# Nanobody mutations against a phosphocarrier protein

The target is a phosphocarrier protein from Bacillota. Its binding site is mostly helical, with one stretch running from His15 to Lys24 and another from Ser46 to Gly52, and Arg40 on a nearby strand.

Target sequence: MKEEVFKVALETGLHARPAGILVKAAGAFKSRIELSAHGRTAPAKSIVGIMGLGAEKGDEVTVKAEGPDEEQAVKAMGAYLTGEKQ

The starting binder was a 126-residue nanobody: EVQLVESGGGLVQAGDSLRLSCTASGRTSSNAFEAWFRQAPGKEREFVSVISLEDGVSDYADSVRGRFSISADSAKNTVYLQMNSLKPEDTAVYYCAVHENVRGGYLNFEEQYDHWGQGTQVTVSS

Modelled complex:
Amino acid sequence: MKEEVFKVALETGLHARPAGILVKAAGAFKSRIELSAHGRTAPAKSIVGIMGLGAEKGDEVTVKAEGPDEEQAVKAMGAYLTGEKQ
Amino acid sequence: EVQLVESGGGLVQAGDSLRLSCTASGRTSSNAFEAWFRQAPGKEREFVSVISLEDGVSDYADSVRGRFSISADSAKNTVYLQMNSLKPEDTAVYYCAVHENVRGGYLNFEEQYDHWGQGTQVTVSS
Repeated sequence: MKEEVFKVALETGLHARPAGILVKAAGAFKSRIELSAHGRTAPAKSIVGIMGLGAEKGDEVTVKAEGPDEEQAVKAMGAYLTGEKQ
Repeated sequence: EVQLVESGGGLVQAGDSLRLSCTASGRTSSNAFEAWFRQAPGKEREFVSVISLEDGVSDYADSVRGRFSISADSAKNTVYLQMNSLKPEDTAVYYCAVHENVRGGYLNFEEQYDHWGQGTQVTVSS
């Protein structure tokens, strides 16, 4: 199990377009990935859940992954949250 | 303004399949979400499924997961709901709706949706 906290650097927050990109990217991993913010937790592969987190720029998002590619999964999610990937 | 028209409803038997269509006229945002909701007689409207128009990412209510499939044809401005293994409990008026807000929100809450179709009746007999 791998867990890390990232600060959202996306100017508009984790909204429709960035959320869709993140959810699609999460689908490439075999690990079970969860994101948490504002006391809510959602599967990274659930667009309903991710949009419901309401994560804005400057918010902290916890990424937790468990599985054969858990380290790569956490790193990839963090890259999207911090704006390193688009 | 976006106008949504559902079609494909009807009367079918339990175990049958049915495909609903929702065609949008007018321009929607490329990052909008389209969803299906349904309302059975005497019940509140409930979320069925949603798809991102930009990247095709989808999600479902637990009651239909594995039986229903949502897809989009952007060339036709149409979203489809393929309903397989239908049950009498699926009997309802099905509505399509569009969420054009680019900010986060609960996509399974009907309050998030800006535009609604008029609905199409699906009746599943035993």

All structures and binding outcomes here came from computational prediction, not measurement. Residues are numbered sequentially along each chain, without an antibody numbering scheme. Each variant was built on and compared with the incumbent, the best design up to that point.

## D59A

Binder Asp59, in CDR2, hydrogen-bonded to target Ser46 and the Val48 backbone and packed against both residues. The D59A variant showed reduced predicted binding. It could not be placed reliably, probably because alanine's side chain cannot form either bond.

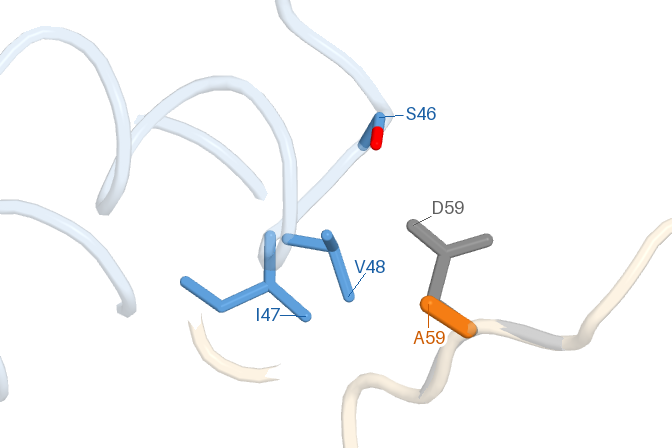
D59A overlaid on the earlier pose near Ser46, Ile47 and Val48, with the old side chain gray, the new one orange and target residues blue. The close-ups each come from a single predicted structure, whose polar contacts are dashed; some don't hold up in repeat predictions, and the text doesn't count them.

## R103Q+G104Q

In CDR3, Arg103 and Gly104 grazed target His15 and Met51, and Arg103 also brushed Thr12. Modelled with the target, the variant seemed a weaker binder, with no dependable pose. Losing glycine's flexibility may have disturbed the loop, but the two mutations could not be separated.

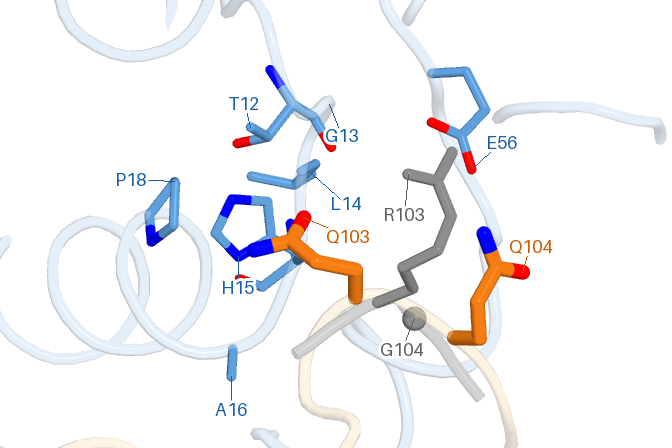
R103Q+G104Q overlaid on the earlier pose near target Thr12, His15 and Ala16.

## D59S

This mutation replaced the aspartate bonded to target Ser46 and Val48 with serine. Carrying D59S, the binder was predicted to be severely impaired, and its placement was uncertain. Serine can hydrogen-bond, but it is shorter and uncharged and probably could not engage both partners.

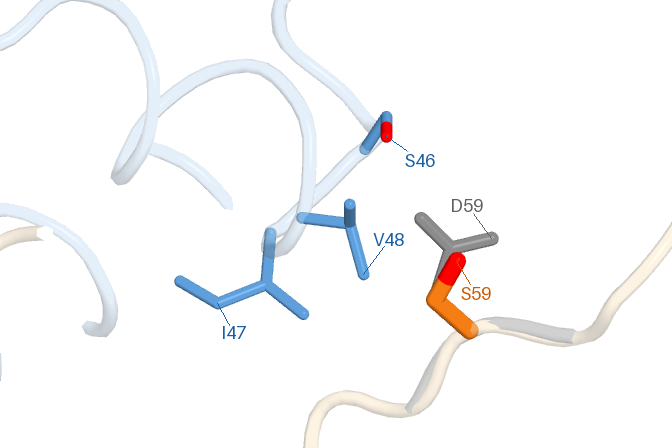
D59S overlaid on the earlier pose near target Ser46, Ile47 and Val48.

## D55E

Asp55, in CDR2, rested against target Gly20. The D55E variant showed improved predicted binding and became the incumbent. Glu55 kept that contact, added packing on Ile21 and formed a salt bridge with Arg17. The extra methylene likely brought the acid within reach of the target's positive charge.

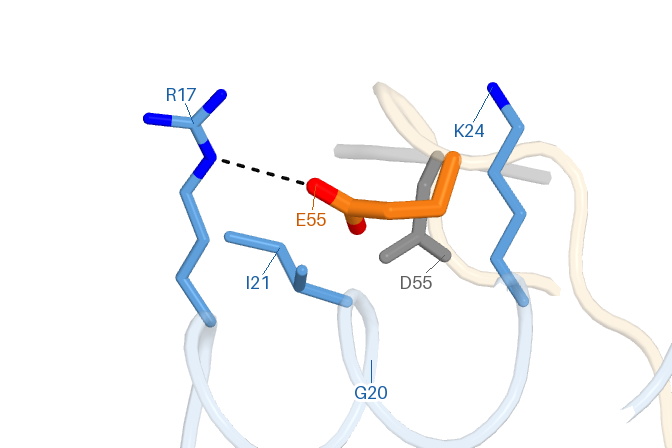
D55E beside target Arg17, Gly20, Ile21 and Lys24.

## L107W

Leu107, in CDR3, packed against target Ile47 and Met51. In the model, L107W appeared a much weaker binder and had no reliable pose. Tryptophan preserves hydrophobicity, but its rigid double ring was probably too bulky for this spot.

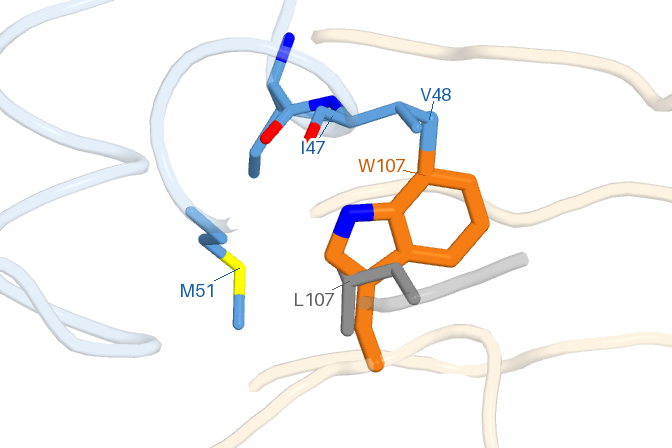
L107W beside target Ile47, Val48 and Met51.

## F33W+L107M

Phe33, in CDR1, shared target Ile47 and Met51 with Leu107. With F33W+L107M, predicted binding fell far below the incumbent's, and no trustworthy pose emerged. Either mutation, or both, may have spoiled a close hydrophobic fit.

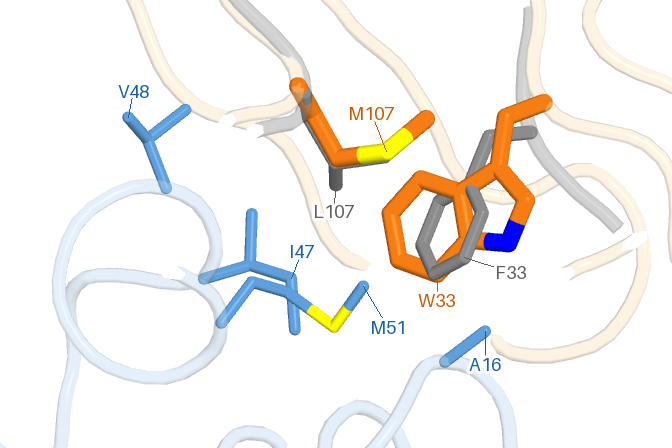
F33W+L107M beside target Ala16, Ile47, Val48 and Met51.

## Y106L

Tyr106, in CDR3, lay against target Gly52 and hydrogen-bonded to its backbone. The Y106L variant showed essentially unchanged predicted binding, so the incumbent stayed. Leucine kept the packing without the bond, suggesting that the bond contributed little.

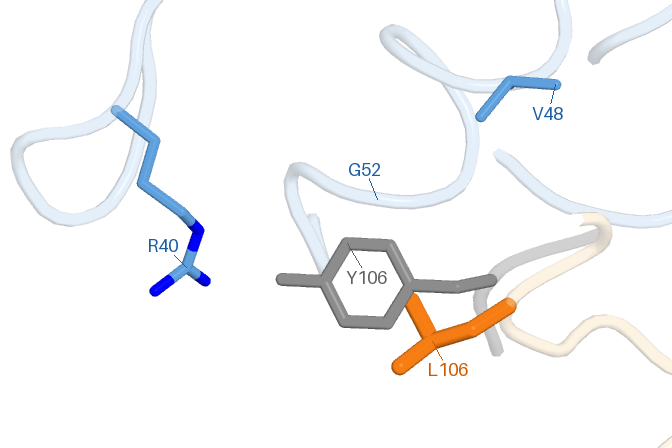
Y106L beside target Arg40, Val48 and Gly52.

## R103N

In the incumbent, Arg103 packed against target Thr12. Once modelled, the R103N variant looked like a weaker binder. Asn103 made no lasting contact, and binder Glu55 lost its packing on Ile21. Asparagine may have been too short to reach the target.

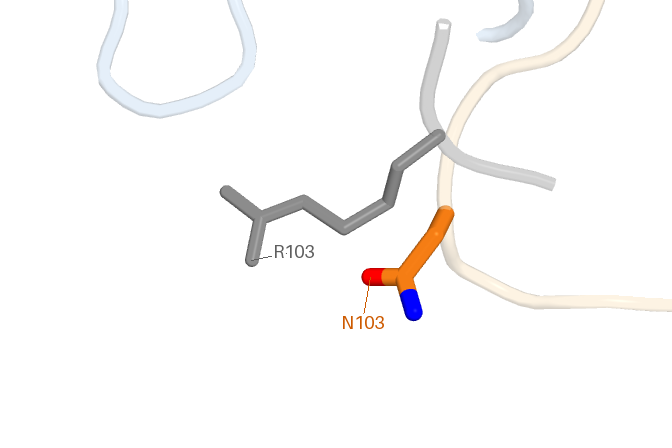
R103N with the earlier binder overlaid on the new pose, and no target residue close enough to draw.

## S52H

Binder Ser52, in CDR2, had no consistent contact with the target. Carrying S52H, the binder was predicted to improve on the incumbent and replaced it. His52 packed on target Ala16, plausibly filling space that serine left empty. Binder Gly105 gained a backbone hydrogen bond with Met51, although Glu55 lost its Arg17 salt bridge and Asp59 its packing on Ser46.

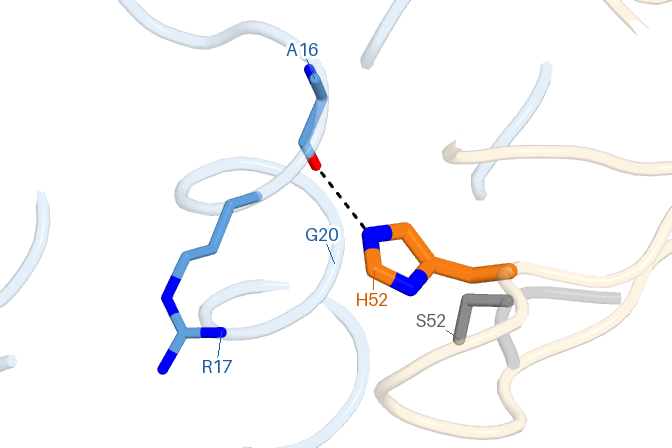
S52H beside target Ala16, Arg17 and Gly20.

## Q112Y

Gln112, in CDR3, also lacked a steady contact. The Q112Y variant showed stronger predicted binding and was carried forward. Tyr112 packed on target Met51, while the backbone bond from binder Gly105 to that residue disappeared. Aromatic rings pair well with methionine, and that packing probably outweighed the loss.

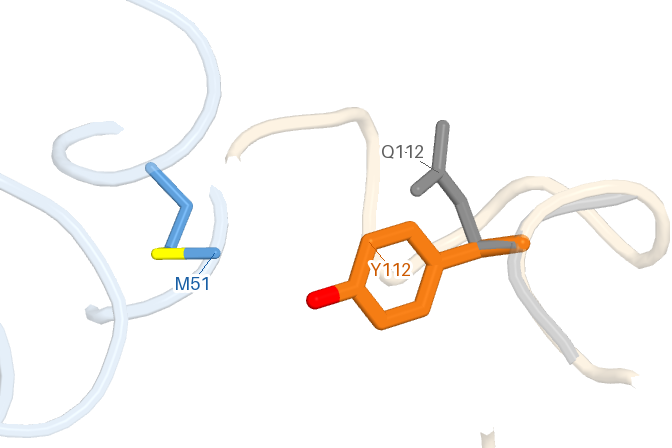
Q112Y beside target Met51.

## D59N

Binder Asp59 still hydrogen-bonded to target Ser46 and the Val48 backbone, and packed on Val48. The modelled D59N variant seemed a far weaker binder and could not be positioned with confidence. Asparagine has nearly the same shape but exchanges one accepting oxygen for a donor group and loses the charge. Together with the alanine and serine results, this suggested that the carboxylate itself mattered.

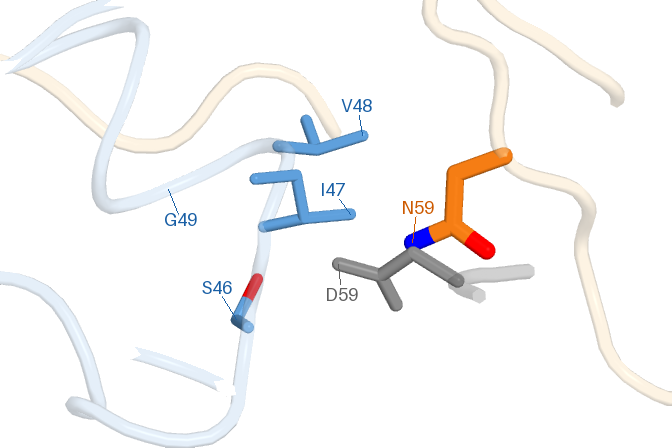
D59N beside target Ser46, Ile47, Val48 and Gly49.

## F33L

Binder Phe33 packed against target Ala16, Ile47 and Met51. With F33L, the binder was predicted to be greatly impaired. Leucine only skimmed those residues, and new packing by binder Asn31 on Arg17 and His52 on Ile47 did not compensate. The smaller side chain likely left this hydrophobic patch underfilled.

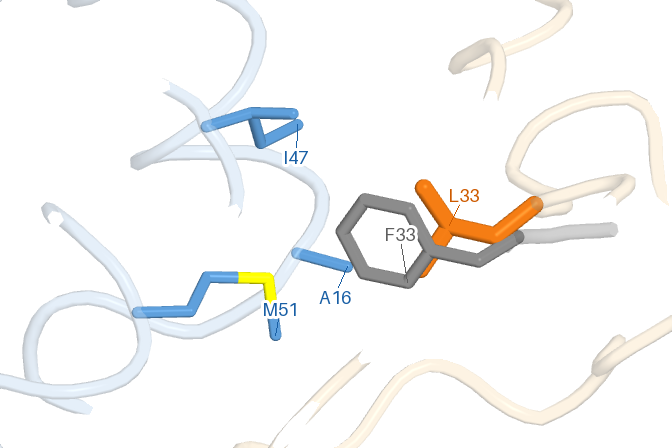
F33L beside target Ala16, Ile47 and Met51.

## E54R

Glu54, in CDR2, formed a salt bridge with target Arg17. The E54R variant showed sharply reduced predicted binding. Arg54 put a positive charge beside Arg17, presumably turning attraction into repulsion. Binder Asn31 gained packing on Arg17, which was not enough to offset this.

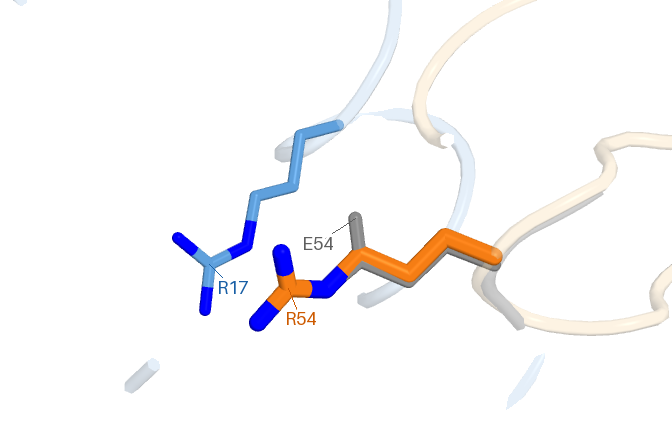
E54R beside target Arg17.

## N31D+F109R

Neither Asn31 in CDR1 nor Phe109 in CDR3 touched the target consistently. Modelled in the complex, the variant appeared a stronger binder and became the incumbent. Asp31 packed on target Arg17, formed a salt bridge with it and hydrogen-bonded to its backbone, while Arg109 made no stable contact.

Binder His52 lost its contact with Gly20 and a hydrogen bond to the Ala16 backbone but gained packing on Arg17, and binder Val57 picked up Gly20. The new acid offers a plausible explanation for the gain, though neither mutation was tested alone.

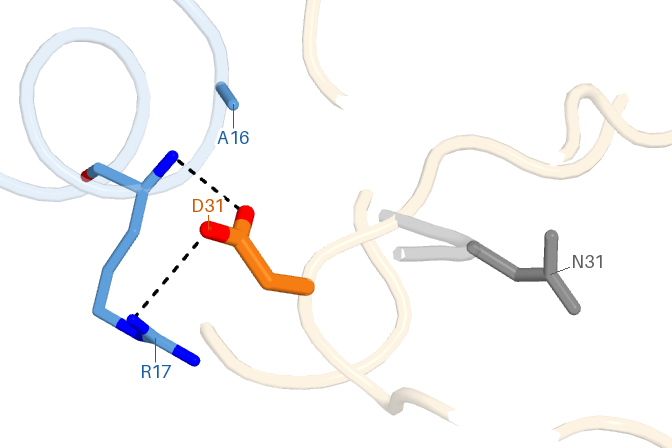
N31D beside target Ala16 and Arg17, with the earlier binder overlaid on the new pose.

## D31E+R103M

Binder Asp31 engaged both the side chain and backbone of target Arg17, while Arg103 only brushed His15 and Met51. Carrying D31E+R103M, the binder had poorer predicted binding than the incumbent. Glu31 no longer held the target, though Met103 packed on Thr12 and His15.

Binder His52 shifted back from Arg17 to Ala16 and Gly20, Val57 lost Gly20, and Tyr112 lost Met51. Glutamate may have been too long for aspartate's geometry, but R103M could also have contributed.

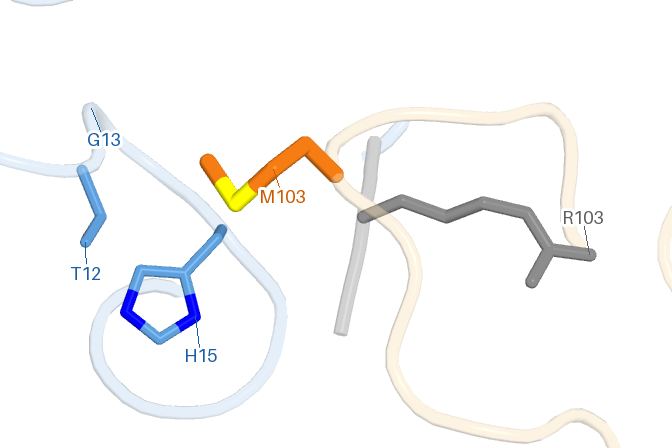
R103M beside target Thr12, Gly13 and His15.

## L107T

Binder Leu107 by now packed on target Ile47, Val48 and Met51. The L107T variant showed greatly reduced predicted binding. Threonine retained only Met51. Binder Asp59 lost its bond to the Val48 backbone and Tyr112 its Met51 packing, although Gly105 regained its backbone bond to Met51. Threonine was probably too small and polar here, which, with the tryptophan result, pointed to a narrow tolerance for size.

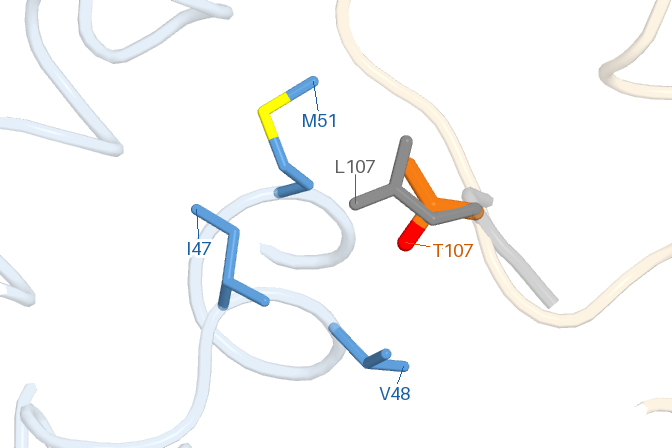
L107T beside target Ile47, Val48 and Met51.

## The final design

The best design combined D55E, S52H, Q112Y and N31D+F109R. It was predicted to bind far better than the starting nanobody, with a confidently modelled interface.

Final sequence: EVQLVESGGGLVQAGDSLRLSCTASGRTSSDAFEAWFRQAPGKEREFVSVIHLEEGVSDYADSVRGRFSISADSAKNTVYLQMNSLKPEDTAVYYCAVHENVRGGYLNREEYYDHWGQGTQVTVSS

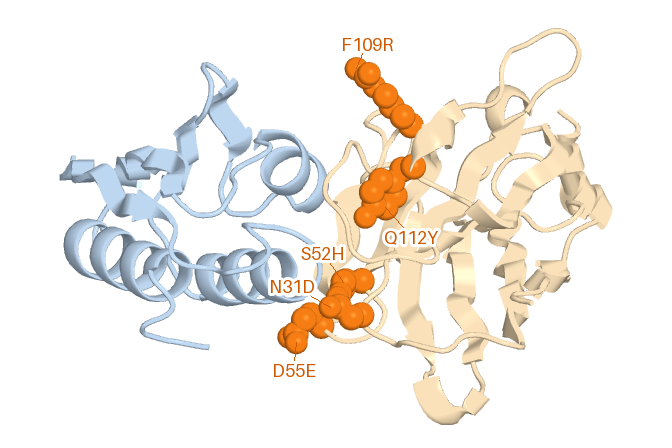
The final complex, with the target pale blue, the binder pale orange and side chains that differ from the start as orange spheres.

## What the target wants from a binder

The predictions favored acids facing the target's basic residues. In the final model, binder Asp31 and Glu54 formed salt bridges with Arg17, and the longer glutamate at position 55 paired with Lys24. At target Ser46 and the Val48 backbone, they favored aspartate at binder position 59 over every replacement tried.

They also favored closely fitted hydrophobic side chains on target Ala16, Ile47, Val48 and Met51: phenylalanine at binder position 33, leucine at 107 and tyrosine at 112. Histidine was preferred to serine at binder position 52, while position 106 accepted tyrosine or leucine.

The changes to avoid, on these predictions, were a positive charge at binder position 54, loss of the carboxylate at 59, a smaller side chain at 33, and a much larger or a small polar one at 107. Every variant that replaced Arg103 also fared worse, although its sparse contacts did not fully explain why and only R103N isolated that position.